Target, the pyruvoyl-dependent arginine decarboxylase AaxB from Synergistota: MLPLPTLYMLVVGKGEGKKKLTAFDVALLDAGIGNMNLLRVSSVLPPGCTLASRLDIPAGSLLPVAYGSITSDVPGERIAAAIGVGVPEDPALSGMIMEFSAFTSADEASLRVEEMVREAFAFRGYPLKEVKVKAIEHVVDECGAVIAACPLFYERER

Starting design, a minibinder of 84 residues: SRENAEIFRRNLARLGAEVEGGSPLAQLLFENIRFLPEDNPSLDPAVFDRLEPYVQKAIRGELSDKEFMEFVRLINQSQREGLQ

This is the structural model for those sequences.
């Protein structure tokens, strides 16, 4: 059905609104993926997939994405989301995408997601080249949301 | 609500058993439905009735490309609407 994506990014966003829906939608927009048709995928980074510097795709595109998110309508509550990508030494092998979200700090979310990537590679039994992590936190004002995501996409053909 | 979450959870368990070991496309669609309660804890379980037919067609190998895109749009709407 879908060809294998060749590019990925790590993006984060946060939002506030009067309702959870608004806060979540703002968080998606802040992360740069709010104008896309999202298709949530599991934890596999395609073999040979490389890190991009921009999400250069048209609005309304179908966007496969691994993400973690959390919302809260409790003022003063700290929420965090983190996304982690494990890149294998052998580019013919799949990488791993892990996400974590909780009522915690971005630093703790980052540590947890890095642990999850390292555990996934230890279980798979092949060498890990590097771990890339991005996280975000937010202290809720009225109703808040955070997202951390790894969109998977293709080079734009001009 | 708690009751809505329980209804949705029971429907997920039933559909999950139907997709197990089957079509990769049906499993992908099911995974996107499965994540909805995590992203939207107040989700109306009636949304399940609108989404399930796409999974059933995928199980039977009868889901068209147009129907696949309809599912993607509906899942995205469900993620964002009903977060109340």
């Amino acid at each position: 059905m879908l060809p294998l994506p060749t590019l990925y990014m790590l993006v984060v966003g946060k939002g506030e609104g009067k309702k959870k829906l608004t806060a979540f939608d703002v968080a998606l927009l802040d992360a740069g993926i709010g104008n896309m048709n999202l298709l949530r995928v599991s934890s596999v980074l395609p073999p040979g997939c490389t890190l991009a510097s921009r999400l250069d795709i048209p609005a309304g595109s179908l966007l496969p994405v691994a993400y973690g998110s959390i919302t809260s309508d409790v003022p003063g509550e700290r929420i965090a989301a983190a996304i982690g990508v494990g890149v294998p030494e052998d580019p013919a092998l799949s990488g791993m995408i892990m996400e974590f979200s909780a009522f915690t700090s971005a630093d703790e979310a980052s540590l947890r997601v890095e642990e999850m990537v390292r555990e996934a590679f230890a279980f798979r039994g092949y060498p890990l080249k590097e771990v890339k992590v991005k996280a975000i936190e937010h202290v809720v004002d009225e109703c808040g949301a955070v997202i951390a995501a790894c969109p998977l996409f293709y080079e734009r053909e001009r | 609500s708690r009751e809505n979450a329980e209804i949705f959870r029971r429907n997920l368990a039933r559909l999950g058993a139907e997709v197990e070991g089957g079509s990769p496309l049906a499993q992908l669609l099911f995974e996107n439905i499965r994540f909805l309660p995590e992203d939207n804890p107040s989700l109306d379980p009636a949304v399940f009735d609108r989404l399930e037919p796409y999974v059933q067609k995928a199980i039977r190998g009868e889901l068209s490309d147009k129907e696949f895109m309809e599912f993607v749009r509906l899942i995205n709407q469900s993620q964002r609407e009903g977060l109340q």

The site centred on a target strand running from Asn37 to Arg40 and on the loop residues Val41 and Ser42 that follow it. Leu39, Leu62 and Leu2 offered nonpolar surface, while a helical patch presented Lys20, Leu21, Phe24 and Asp25. The binder faced the site with its helices 2 and 4. All structures and binding effects here came from computation, not from measurement.

Step 1 made two edits to the starting design, P37L and R73K, and the predicted effect was strongly positive. Binder position 37, in helix 2, had no consistent contact with the target before or after. In helix 4, Lys73 just grazed the target's Asn37, where the arginine had made no lasting contact. The binder even lost hydrogen bonds to the target's Tyr67 and Leu21 and some packing against Lys20, so the contacts did not explain the gain. Removing a proline may have steadied helix 2, but the edits were not tested apart. Both were carried forward in the new running best.

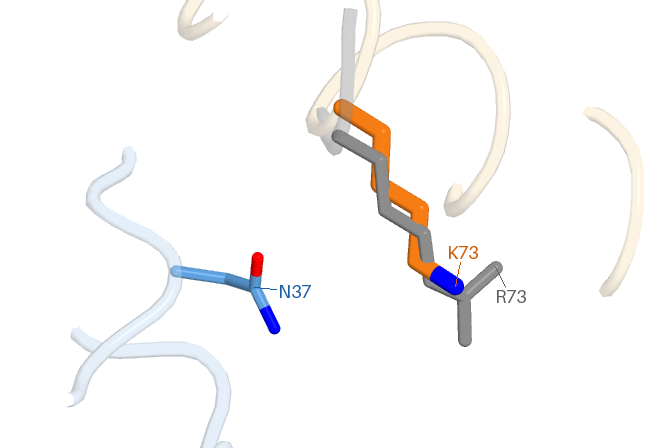
The R73K edit near the target's Asn37, with the old side chain in gray, the new one in orange and the target in blue. Each close-up shows one of several predicted models, with close polar atoms joined by dashes; a bond that most other predictions lack is treated as absent in the text.

Step 2 paired L25K with K73N. The predicted effect was neutral, and neither edit was kept. The binder gave up faint contacts from Leu25 to the target's Met1 and from Lys73 to its Asn37, while binder Phe68 came to rest on the target's Leu39. Such marginal changes probably counted for little.

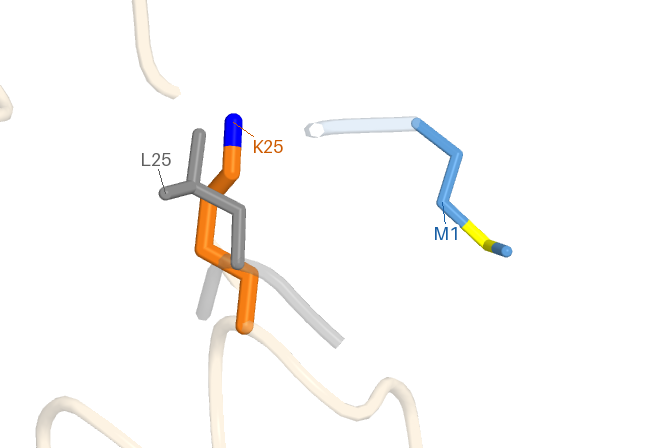
The L25K edit beside the target's Met1.

In step 3, R80H and L83F together had a negative predicted effect and were dropped. In helix 4, Arg80 had lain against the target's Leu21 and formed a salt bridge with its Asp25. Histidine, shorter and mostly uncharged, kept only the packing. Binder Phe83 met the target's Leu21 and Phe24, as the leucine had, and added Lys20. The lost salt bridge was a plausible cause, though a cost from the larger ring at 83 could not be excluded.

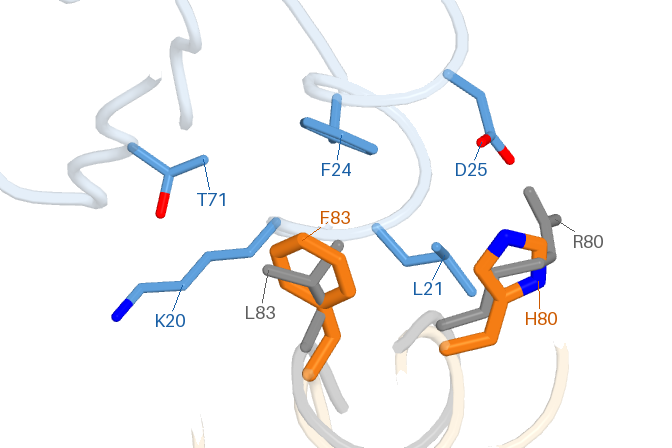
The L83F and R80H edits with the target's Lys20, Leu21, Phe24 and Asp25.

Step 4 tried K73Q, which made essentially no predicted difference and left the running best in place. Glutamine lost the lysine's glancing contact with the target's Asn37. As in step 2, the binder did not appear to need a positive charge here.

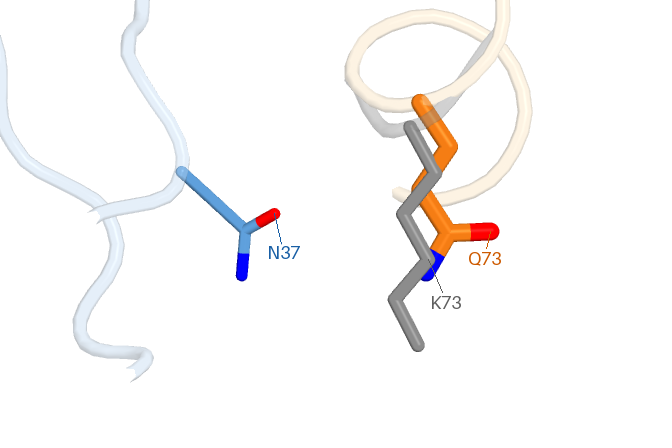
The K73Q edit next to the target's Asn37.

For Q84W, in step 5, the predicted effect was negative. Gln84, in the loop that ends the binder, had rested on the target's Leu21, whereas tryptophan found no stable partner. Packing also disappeared between binder Phe35 and target Val41, and between binder Phe68 and target Leu62. The large ring seemed to have nowhere to settle, and the glutamine stayed.

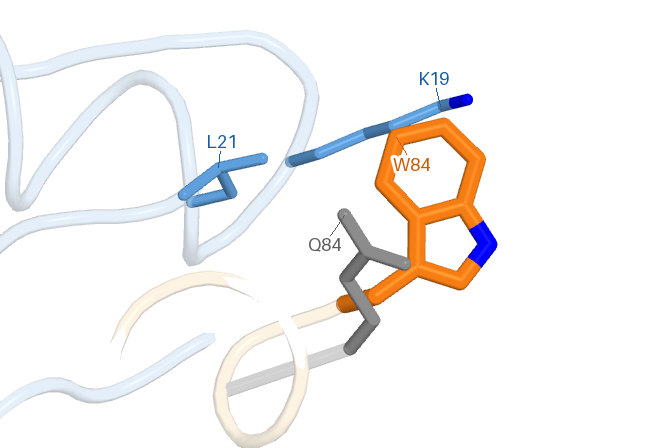
The Q84W edit with the target's Lys19 and Leu21.

Step 6 introduced N76Y, with a strongly negative predicted effect. From helix 4, Asn76 had made a hydrogen bond to the backbone of the target's Leu38, and tyrosine held no contact at all. A short amide suits the exposed backbone of a strand, and tyrosine probably carried its hydroxyl too far out to take over that role. The edit was discarded.

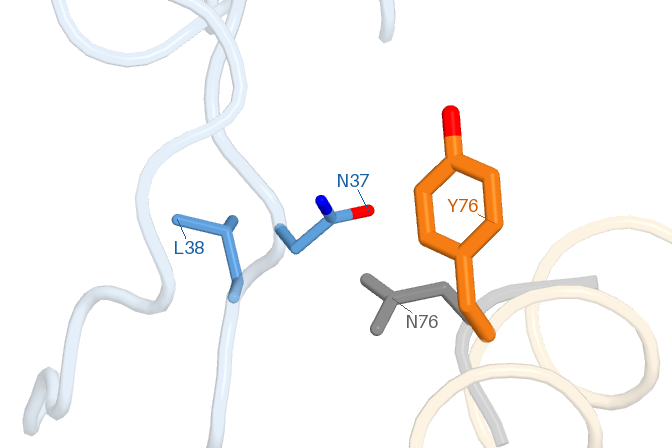
The N76Y edit alongside the target's Asn37 and Leu38.

Step 7 was F35W, and its predicted effect was positive. In helix 2, tryptophan covered the same target residues as phenylalanine had: Arg40, Val41 and Ser42. Elsewhere, binder Met69 gained packing on the target's Leu62, and binder Asn32 lost its packing on Arg40. With the partners of position 35 unchanged, a reasonable inference was that the broader indole covered them more fully, since aromatic faces sit well against arginine. Trp35 joined the running best.

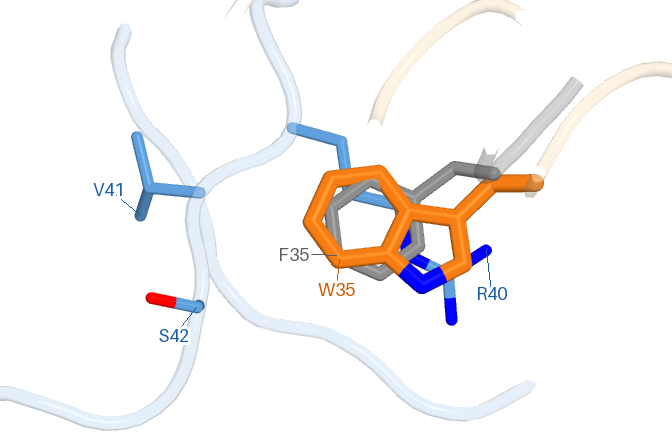
The F35W edit with the target's Arg40, Val41 and Ser42.

Step 8 returned to K73Q, now in the design carrying Trp35, and the predicted effect was again negligible. This time glutamine brushed the target's Asn37 and lysine did not, the reverse of step 4. That faint contact came and went without apparent consequence, and Lys73 remained.

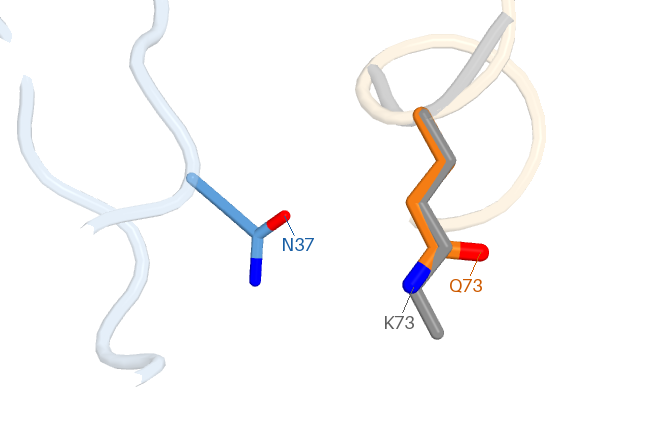
The K73Q edit and the target's Asn37.

F68L, in step 9, had a positive predicted effect. In helix 4, Phe68 had leaned on the target's Leu39, while leucine lay against Leu2 and Leu62 instead. Three other binder residues gained packing on the target: Val72 on Leu39, Lys73 on Asn37, and Asn32 once more on Arg40. The smaller, branched side chain may have fitted this leucine-rich patch better and let its neighbours settle closer. This design became the running best.

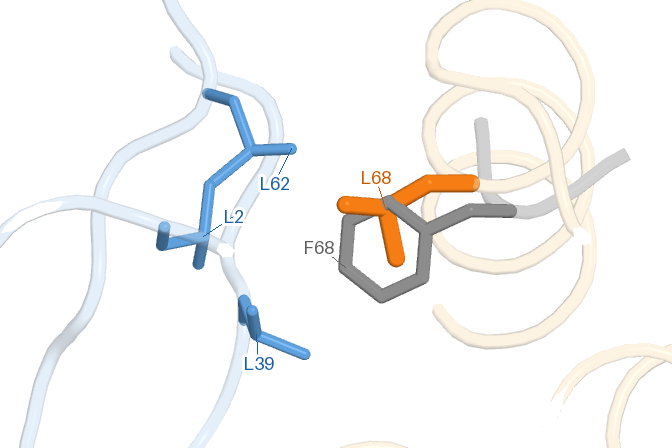
The F68L edit among the target's Leu2, Leu39 and Leu62.

Step 10 made the edit V72F, and the predicted effect was large and negative. Val72, one helical turn from Leu68, had nestled among the target's Asn37, Leu39 and Leu62. Phenylalanine kept the two leucines but lost Asn37, and the binder's Met69 and Lys73 lost their hold on Asn37 too. The ring was probably too bulky for the space and pushed helix 4 away from the strand. Valine was retained.

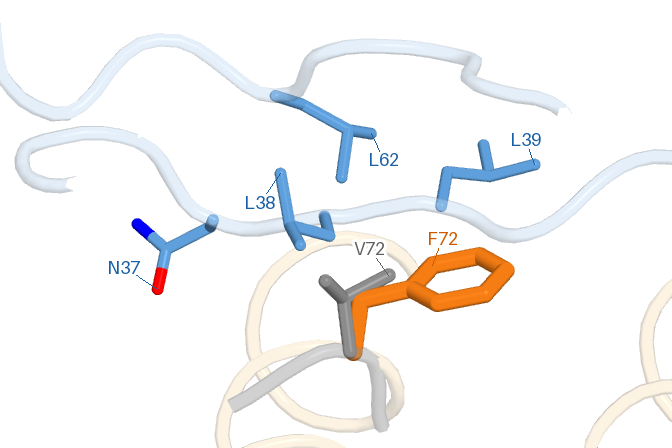
The V72F edit with the target's Asn37, Leu38, Leu39 and Leu62.

With D39L, step 11 gave a negative predicted effect, and the running best stood. The binder's Asp39, in helix 2, had formed a salt bridge with the target's Arg40, which leucine only skimmed. A side chain of similar shape but no charge apparently could not make up for the ion pair.

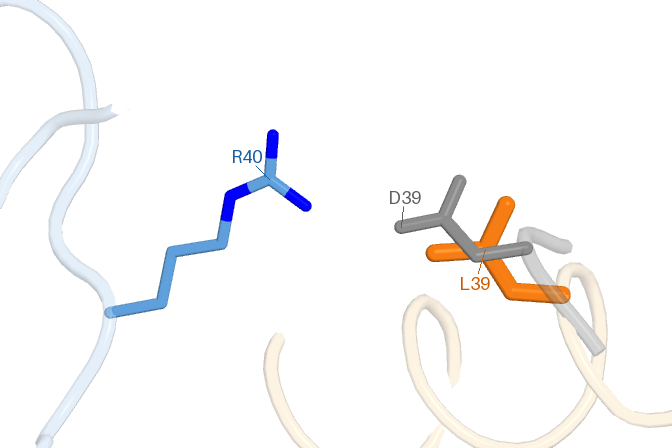
The D39L edit beside the target's Arg40.

Step 12 tested L68H. Its predicted effect was strongly negative, so it was not kept. The binder's packing against the target's Leu2 and Leu62 vanished, leaving histidine in only slight contact with the target's Leu39. Taken with step 9, this suggested that position 68 needed a nonpolar side chain, with leucine fitting better than phenylalanine and the polar imidazole poorly matched.

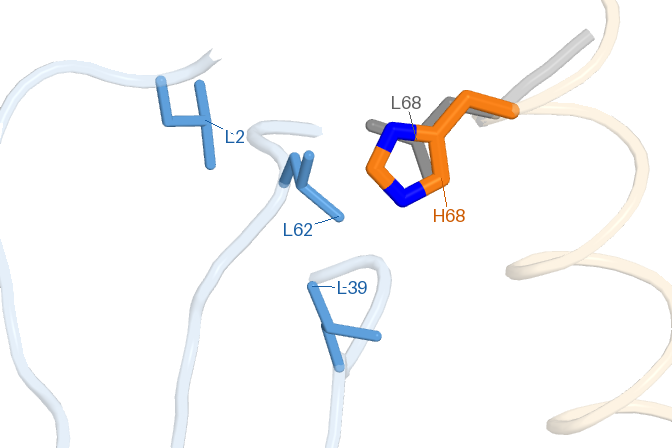
The L68H edit with the target's Leu2, Leu39 and Leu62.

Step 13 combined W35L and L83N, for a large negative predicted effect. Binder Leu35 still reached the target's Arg40 but no longer Val41 or Ser42. Binder Leu83 had been seated against the target's Lys20, Leu21 and Phe24, whereas asparagine scarcely met Leu21. Both edits shrank a packed surface, so the loss could not be assigned to either alone. Neither was carried forward.

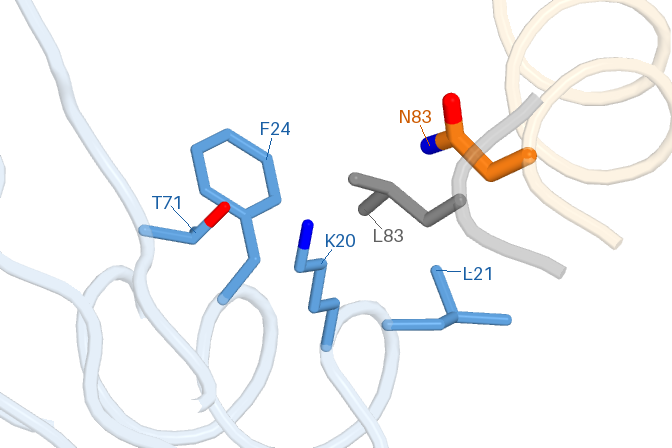
The L83N edit near the target's Lys20, Leu21 and Phe24.

In step 14, the predicted effect of W35E was strongly negative. Glutamate lay along the target's Arg40 and even formed a salt bridge with it, but left Val41 and Ser42 uncovered. Broad coverage seemed to matter more here than charge, perhaps because the binder's Asp39 already paired with that arginine. Tryptophan stayed.

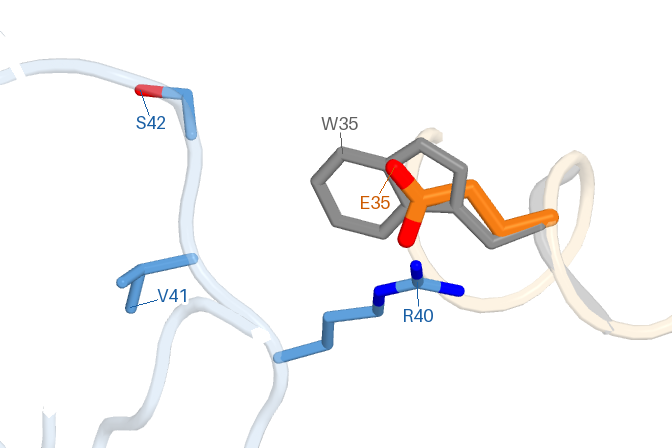
The W35E edit facing the target's Arg40, Val41 and Ser42.

R80V followed in step 15, with a sharply negative predicted effect, and was set aside. Valine preserved the packing on the target's Leu21 but could not pair with its Asp25. Because this edit came alone, it supported the suspicion from step 3 that the reach and charge of the binder's Arg80 mattered.

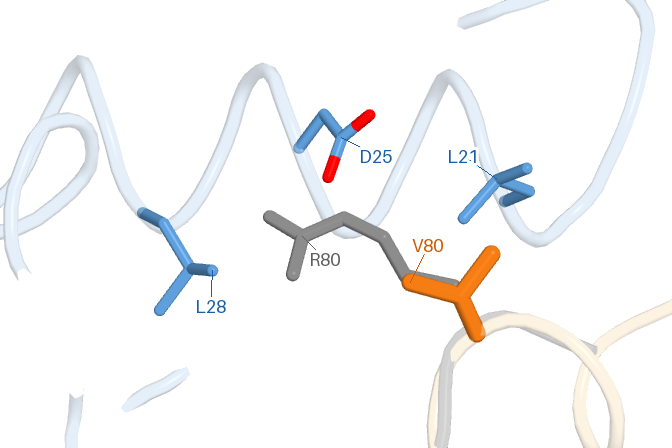
The R80V edit with the target's Leu21, Asp25 and Leu28.

Step 16 tried N32M, and the predicted effect was strongly negative. From helix 2, Asn32 had both rested against the target's Arg40 and hydrogen-bonded to its backbone. Methionine, with no amide to make that bond, lay on the target's Leu39 instead. Binder Leu68 also lost contact with target Leu62, and binder Val72 with target Leu39. As at position 76, a bond to the strand backbone appeared to help hold the binder in place. The running best was unchanged.

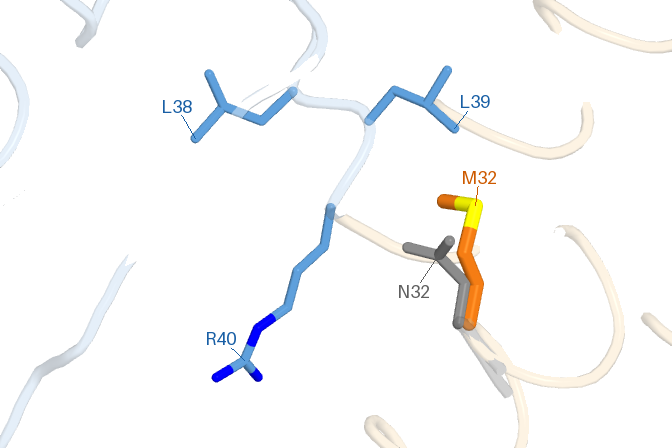
The N32M edit alongside the target's Leu38, Leu39 and Arg40.

The best design overall was the one from step 9, carrying P37L, R73K, F35W and F68L. Relative to the start, their combined predicted effect was strongly positive, and the interface was modelled with confidence.

Final design: SRENAEIFRRNLARLGAEVEGGSPLAQLLFENIRWLLEDNPSLDPAVFDRLEPYVQKAIRGELSDKELMEFVKLINQSQREGLQ

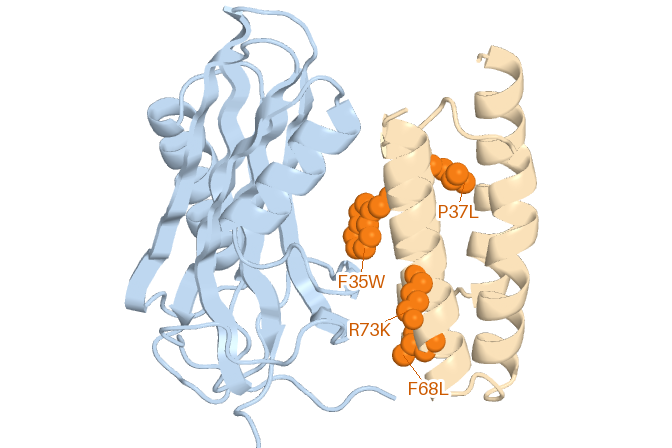
The whole final complex, with the target in pale blue, the binder in pale orange and the side chains that differ from the start as orange spheres.

Against this target, the predictions favored a binder that gripped the strand backbone with short amides, Asn32 at the target's Arg40 and Asn76 at its Leu38. They also favored two salt bridges, from binder Asp39 to target Arg40 and from binder Arg80 to target Asp25. Packing residues did best when sized to their surroundings: a broad aromatic at 35 over the target's Arg40 to Ser42, and compact aliphatic side chains at 68 and 72 against its Leu2, Leu39 and Leu62. At the helical patch, binder Gln84 was preferred to tryptophan, and Leu83 was retained, though it was never edited alone. Position 73 tolerated several polar residues. The predictions argued against extra bulk at 72, a polar ring at 68, a smaller side chain at 35, and any edit that gave up the two backbone hydrogen bonds or the two salt bridges.